The binder covered a surface on a Mor transcription activator domain-containing protein from Alphaproteobacteria, formed by parts of helices, short strands and a loop containing proline and histidine. The binder was a nanobody (VHH). Structures and outcomes alike were computed rather than measured, with each effect judged by comparing predicted interfaces.

Target sequence: MTAHPLDGVPASLIDVAETLGLRVALKLLQEYAGIEVPVPKHPDETHPFIRALGREDGYALCRMLGGNAIYVPNRKKGAKSDVLALQAVGKNREEIARILGISQRHVRRVANQDKPRQGDLFGT

Starting nanobody: EVQLLESGGGEVQPGGSLRLSCAASGFTVLNYMMSWYRQAPGKQREWVSIIYGGTFTNYAESVKGRFTISRDNAKNTLYLQMSSLRAEDTAVYYCARLLLMAGSTRDPNNVEYWGQGTLVTVKP

Backbone model:
């Protein structure tokens, strides 16, 4: 069973995920859940987007959407959905833990939550 | 109508603590970059701290480690917890809501609404 790269990305963030990458879309979900986020045309280094996303992605977001607002829905998916989405784009457990602000042990536990166990299958 | 009402100022000894509050009405504080500024007698109004979204906070170098900005979304109220107060912290403290599309976070020309201010006096 393989998670699709954009599973768990809300419709309002699909264009961001496709254009700037899944990491940017997930960071917006983490930082701005439940708000309609205004995107300035002319940010500087002090702006939250530059600070949160880094120079390259932060300025790219503002070039893409400057002068508009983007709705970031409240997170309704749990940590498992986020872990699977990041795994699908090639992030390892250490990277996922850092991105999501949780432990590597927690990442491993969440990623394995619903997988069938080998011991549950009968060898007939 | 937008209103910002500061409270919690007063006199305190050096090394003391105060908590300032800013009750907001006419808008949702979560949706805006919100800041504290201060103005000492005979000086220009200066930026102190900013909060936005879920986790973005930042502080002027002179107050880092001593002041903490926070927000209670249910009460629509912004806070500034001040500790280890010094004589140079004596000022009128202003709550501020930045322009929705502000690109720079420390420029007072990007403040759309100011509160009336609350006086903090740290006795010499």
């Amino acid at each position: 069973m393989t998670a699709h790269p954009l599973d768990g990305v809300p419709a309002s963030l699909i264009d961001v995920a496709e254009t700037l990458g899944l990491r940017v879309a997930l960071k917006l979900l983490q930082e701005y859940a439940g708000i309609e986020v205004p995107v300035p045309k002319h940010p500087d280094e002090t702006h939250p987007f530059i600070r949160a996303l880094g120079r390259e992605d932060g300025y790219a977001l503002c070039r893409m959407l400057g002068g508009n607002a983007i709705y970031v829905p409240n997170r309704k998916k749990g940590a498992k959905s986020d872990v699977l989405a990041l795994q699908a784009v090639g992030k390892n457990r250490e990277e996922i833990a850092r991105i999501l602000g949780i432990s590597q042990r927690h990442v491993r536990r969440v990623a394995n939550q619903d997988k069938p166990r080998q011991g549950d299958l009968f060898g007939t | 109508e937008v209103q910002l009402l500061e409270s919690g100022g007063g006199e305190v000894q050096p090394g003391g603590s105060l908590r300032l509050s800013c009750a907001a009405s006419g808008f949702t504080v979560l949706n805006y970059m919100m800041s504290w500024y201060r103005q000492a007698p005979g000086k220009q109004r200066e930026w102190v701290s900013i909060i936005y979204g879920g986790t973005f906070t930042n502080y002027a170098e002179s107050v880092k480690g001593r002041f903490t900005i926070s927000r209670d979304n249910a009460k629509n109220t912004l806070y500034l917890q001040m500790s280890s107060l010094r004589a140079e912290d004596t000022a009128v403290y202003y709550c501020a809501r930045l322009l929705l599309m502000a690109g720079s976070t420390r420029d007072p020309n990007n403040v759309e609404y100011w509160g009336q201010g609350t006086l903090v006096t740290v006795k010499p």

Numbering runs sequentially along each chain and follows no antibody scheme. In the starting model, the binder's CDR1 rested against target Ile35 and Pro48, while CDR2 met Glu31, Tyr32, Pro48 and Arg51 on the target's helices. CDR3 lay across the target's strands around Pro38 and hydrogen-bonded to its loop at Asp44, Thr46 and His47. Each round modified the best design so far, called the parent, and was compared with it.

In round 1, Asn31→Ser in CDR1 left predicted affinity about level. The binder's asparagine had only grazed target Ile35 and Glu36, and the shorter serine kept a faint contact with Ile35 alone. Exchanging small polar residues at the fringe of the interface apparently mattered little, and the parent kept Asn31.

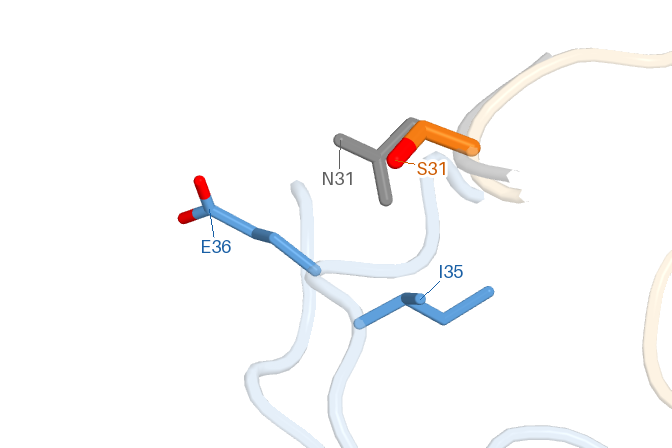
Asn31→Ser is shown beside target Ile35 and Glu36, with the old side chain in gray, the new one in orange and the target's residues in blue. Only one of the repeated predictions is pictured each time, with dashes for its possible hydrogen bonds; some don't hold up in repeat predictions, and the text doesn't count them.

Round 2 introduced Thr105→Ile in CDR3, and computed binding went down. The threonine had hydrogen-bonded to target Thr46 through both backbone and side chain while resting against Thr46 and His47. Isoleucine keeps the branched shape but has no hydroxyl, so lost hydrogen bonding was a likely cause. The variant could not be placed reliably on the target, which left its own contacts unknown.

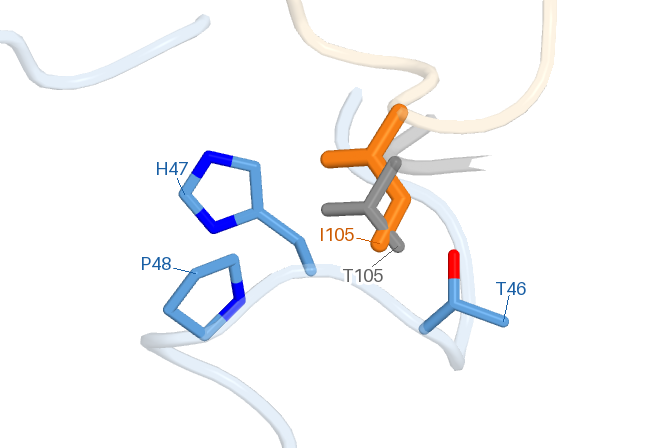
Thr105→Ile is shown with target Thr46, His47 and Pro48.

Round 3 combined Phe56→His in CDR2 with Ser104→Glu in CDR3 and came out far behind in the prediction. The phenylalanine had lain against target Pro48 and Arg51, and the serine had hydrogen-bonded to target Asp44. No dependable complex emerged for the variant. Histidine offers a smaller, more polar ring, and glutamate would bring a negative charge toward an aspartate, so either or both could have been responsible.

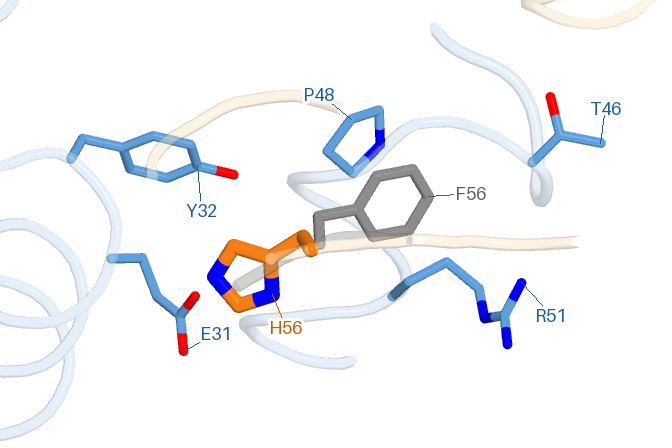
Phe56→His is shown with target Glu31, Tyr32, Thr46, Pro48 and Arg51, with the variant laid onto the parent's pose.

With Gly103→Met in round 4, predicted affinity fell sharply. This CDR3 glycine had formed a backbone-to-backbone hydrogen bond with target Asp44, whereas the methionine variant had no well-defined placement. Glycine lets a chain approach closely and adopt angles that other residues resist, and adding a side chain may have prevented either.

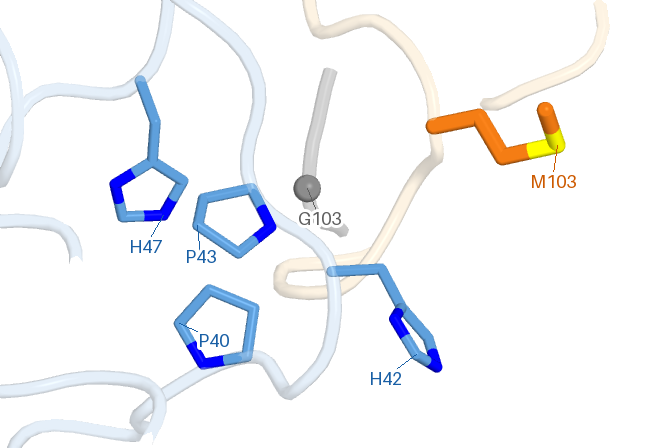
Gly103→Met is overlaid on the parent's pose near target Pro40, His42, Pro43 and His47.

Ala102→Val, the CDR3 substitution in round 5, was expected to reduce affinity greatly. The alanine's backbone had hydrogen-bonded to target His47, and the valine's contacts could not be established. Valine branches right beside the backbone, so it may have crowded the target's loop or altered the bend of CDR3.

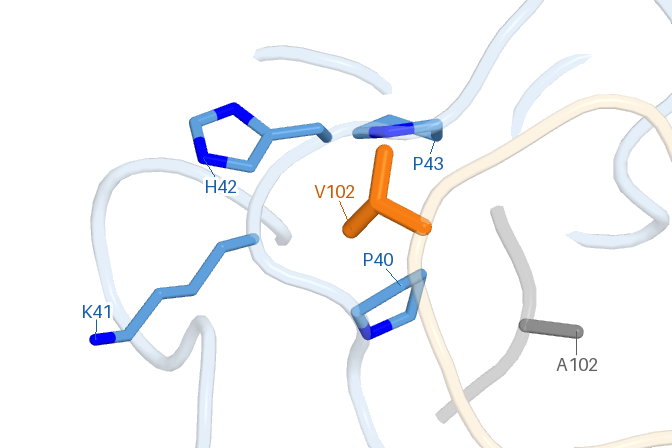
Ala102→Val is overlaid on the parent's pose beside target Pro40, Lys41, His42 and Pro43.

The round 6 variant, Ser104→Phe, was predicted to bind far worse. It removed the hydroxyl that had bonded to target Asp44, and its position on the target was uncertain. A bulky nonpolar ring is a poor partner for a carboxylate. Because this substitution came alone, it was clearer evidence than round 3 that a small hydrogen-bond donor suited the position.

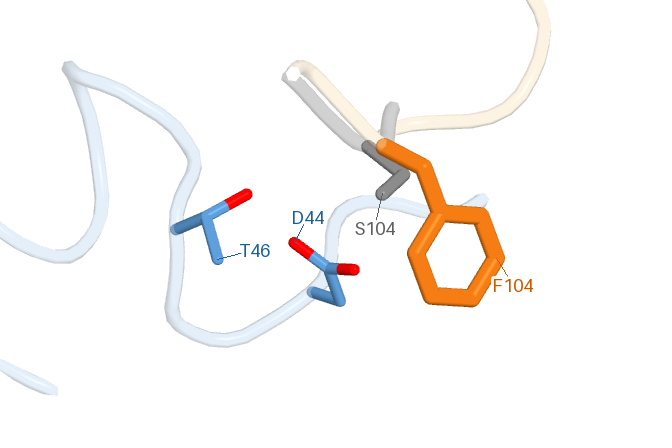
Ser104→Phe is laid onto the parent's pose next to target Asp44 and Thr46.

Round 7 made Ala102→Gly, and predicted affinity fell. Glycine could in principle keep the backbone bond to target His47, but the modelled complex was too uncertain to show whether it did. Removing the methyl group may have made CDR3 too flexible. Together with the valine result, this suggested that alanine balanced compactness against backbone restraint.

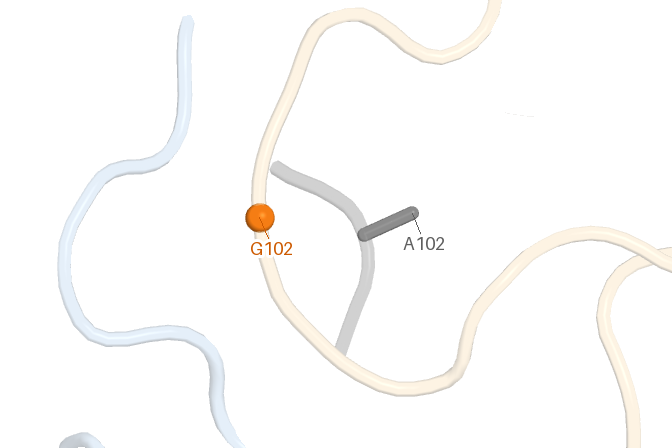
Ala102→Gly is laid onto the parent's pose, with no target residue near enough to be drawn.

Round 8 paired Leu30→Ile in CDR1 with Thr55→Ile in CDR2 and came out behind in the prediction. The leucine had made a nonpolar contact with target Ile35, and the threonine had hydrogen-bonded to target Glu31. The first substitution moved a branch point and the second removed a hydroxyl. With both made together and no trustworthy arrangement to inspect, their effects could not be separated.

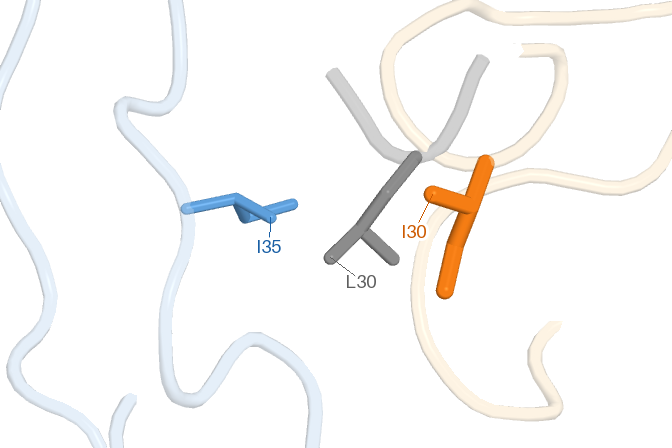
Leu30→Ile is shown next to target Ile35.

In round 9, Gly103→His sent computed binding down. The glycine's backbone bond to target Asp44 could not be confirmed in the variant, whose placement was unreliable. The loss was smaller than with methionine, but a polar ring and a flexible nonpolar chain had both fallen behind, which pointed to a limit of space or backbone shape.

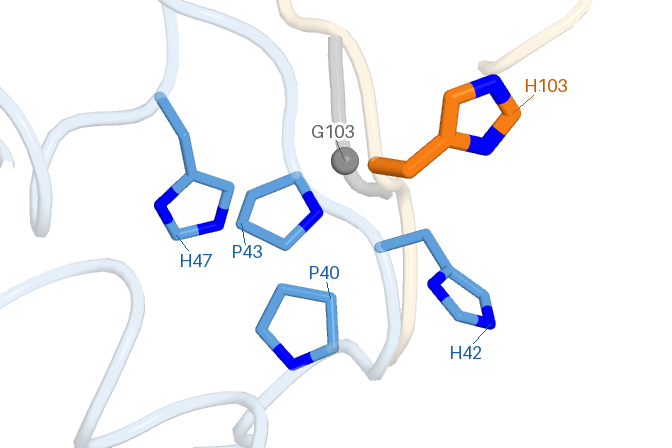
Gly103→His is shown among target Pro40, His42, Pro43 and His47.

Phe56→Tyr in round 10 left computed binding essentially unchanged. The ring still lay against target Pro48 and Arg51, and the added hydroxyl reached the backbone of target Thr46. A new hydrogen bond need not bring a net gain, since polar groups give up water to form it. The parent kept Phe56.

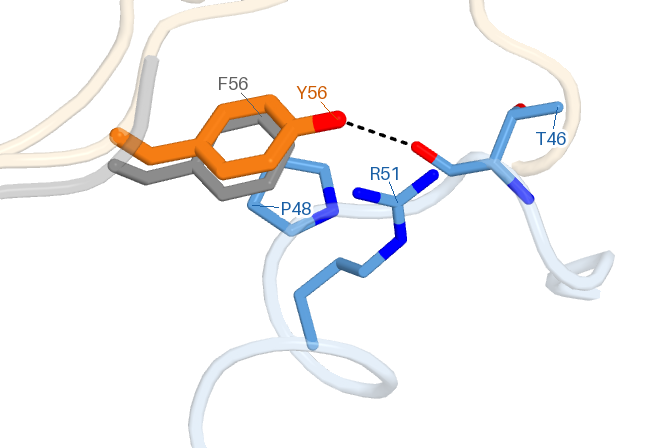
Phe56→Tyr is shown with target Thr46, Pro48 and Arg51.

Round 11 brought Gly53→Ser and Thr55→Arg into CDR2, and predicted affinity fell steeply. The glycine had skimmed target Glu31, Tyr32 and Ile35, while the threonine had bonded to Glu31. Arginine can pair with glutamate, but the prediction gave no credible complex in which to look for that. Serine may have lacked room, or arginine may have been too long, and neither was tested alone. The starting design remained the parent.

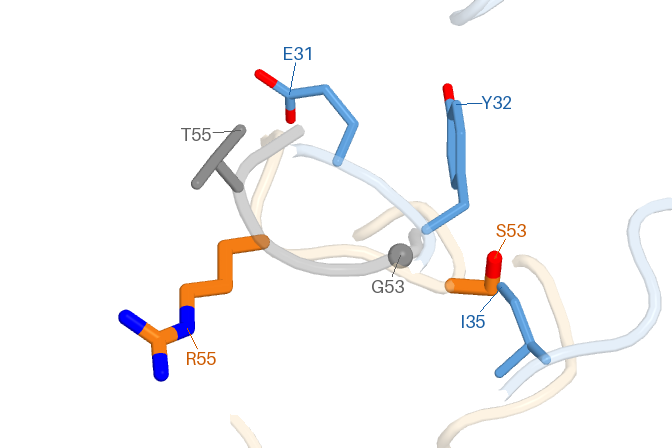
Gly53→Ser and Thr55→Arg are overlaid on the parent's pose near target Glu31, Tyr32 and Ile35.

Round 12 combined Gly54→Ala in CDR2 with Leu100→Ile in CDR3, and predicted affinity rose. Ala54 kept the glycine's backbone-to-backbone bond with target Glu31, added a bond from its backbone to the glutamate's side chain, and nestled against that residue. The backbone of binder Phe56 also gained a bond to Glu31. Ile100 touched target Pro38, as leucine had. The visible changes suggested a closer fit around the glutamate, but neither substitution was isolated, so the credit belonged to the pair. Both were carried forward.

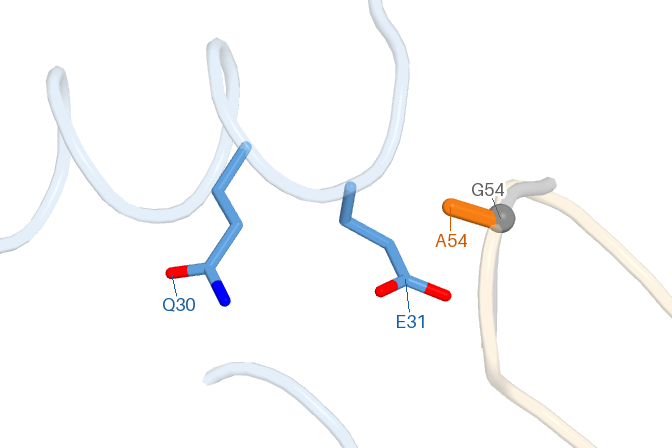
Gly54→Ala is shown with target Gln30 and Glu31, with the old binder laid onto the new pose.

In round 13, the new parent with Met33→Val in CDR1 was predicted to bind far worse. The methionine had reached target Pro48, which binder Tyr52 and Phe56 also contacted. The valine variant could not be positioned with any assurance. Valine is nonpolar too, but shorter and branched, so the position probably depended on methionine's reach and flexibility.

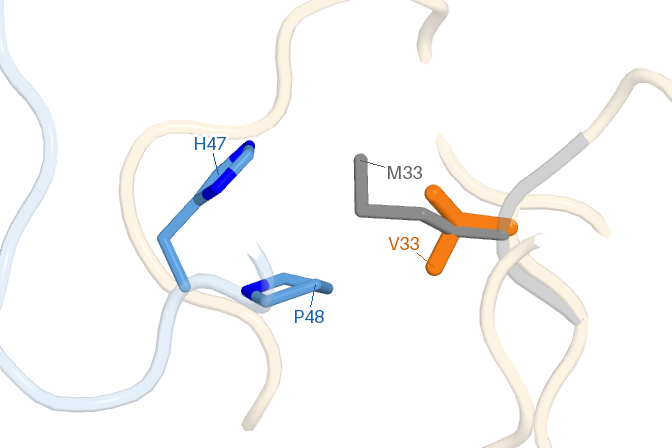
Met33→Val is laid onto the parent's pose beside target His47 and Pro48.

Gly103→Arg, in round 14, came out far behind in the prediction. The parent's close backbone contact with target Asp44 again gave way to an unresolved interface. Even a positive charge near that aspartate did not compensate. Three chemically different replacements had now lost ground, supporting the inference that this position was best left without a side chain.

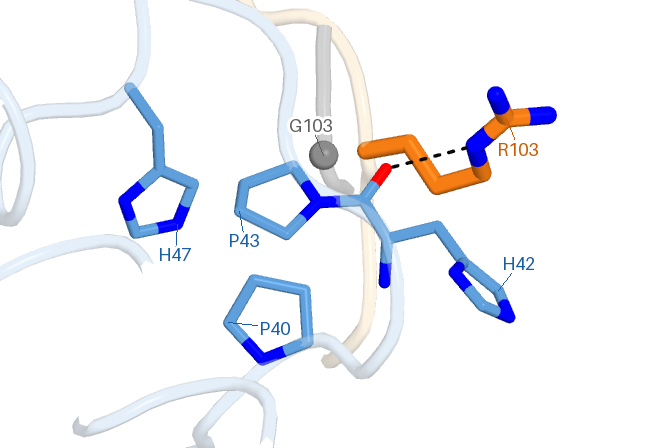
Gly103→Arg is shown among target Pro40, His42, Pro43 and His47.

Round 15 made Phe56→Tyr on the parent carrying Ala54 and Ile100, and computed binding went up. Like the phenylalanine, the tyrosine lay against target Pro48 and Arg51 and bonded through its backbone to target Glu31. The Thr46 bond seen in round 10 was absent, and the contacts did not explain the gain. The same substitution had been neutral in the starting design, so its value seemed to depend on the surrounding sequence. Tyr56 was carried forward.

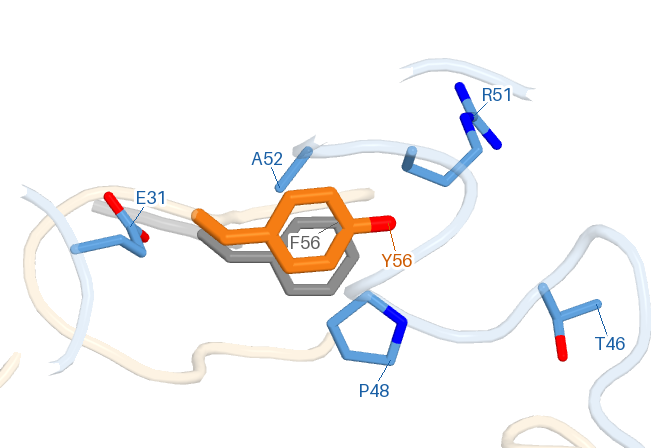
Phe56→Tyr is shown with target Glu31, Thr46, Pro48, Arg51 and Ala52.

Ile100→Pro in round 16 was expected to enhance affinity greatly. Both residues rested against target Pro38, so no new partner at this position accounted for the difference. Proline keeps a nonpolar surface while restricting the backbone, and it may have held CDR3 in a shape suited to the target more firmly than leucine or isoleucine could. Pro100 was kept.

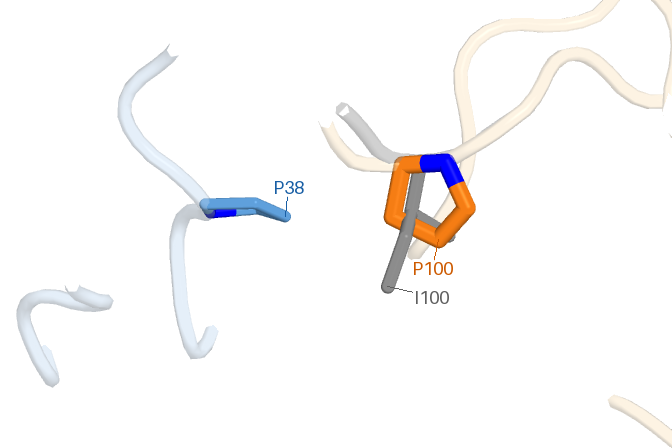
Ile100→Pro is shown next to target Pro38.

The best design overall came from round 16. It differed from the start by Gly54→Ala, Phe56→Tyr and Leu100→Pro, was predicted to bind far better, and had a confidently modelled interface.

Final nanobody: EVQLLESGGGEVQPGGSLRLSCAASGFTVLNYMMSWYRQAPGKQREWVSIIYGATYTNYAESVKGRFTISRDNAKNTLYLQMSSLRAEDTAVYYCARLLPMAGSTRDPNNVEYWGQGTLVTVKP

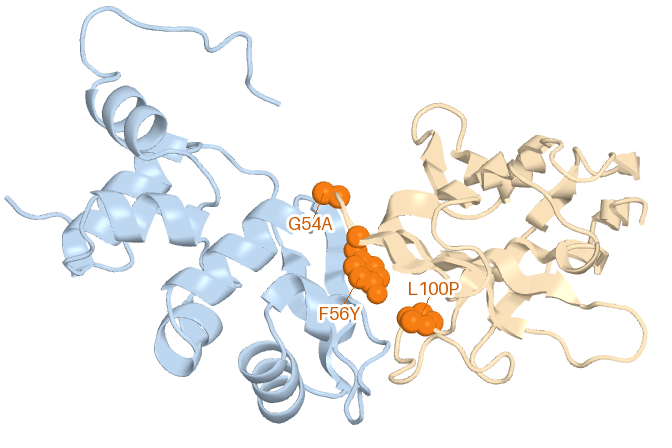
The whole final complex is shown with the target in pale blue, the binder in pale orange and the side chains that differ from the start as orange spheres.

On the target's helices, the predictions favored a compact CDR2 that offered hydrogen bonds to target Glu31 from the backbone of binder residues 54 to 56 and the hydroxyl of Thr55. Around target Pro48 they favored long or aromatic side chains, supplied by binder Met33, Tyr52 and Tyr56, with the two rings also meeting target Tyr32 and Arg51, respectively. Along the strands the contacts were largely nonpolar: binder Leu30 lay on target Ile35, Pro100 on Pro38, and Met101 on Pro38, Gly67 and Asn68. Rigid proline was the preferred residue at binder position 100. Tyr52 and Met101 were never varied, and binder positions 30, 53, 54 and 55 changed only in pairs, so their individual requirements were less certain.

Against the target's loop, the predictions favored small binder residues: alanine at 102, although its bond to target His47 was absent from the final model, glycine at 103, and hydroxyl groups at 104 and 105 for target Asp44 and Thr46. They argued against adding bulk anywhere from 102 to 105, reducing Ala102 to glycine, or shortening Met33 to valine.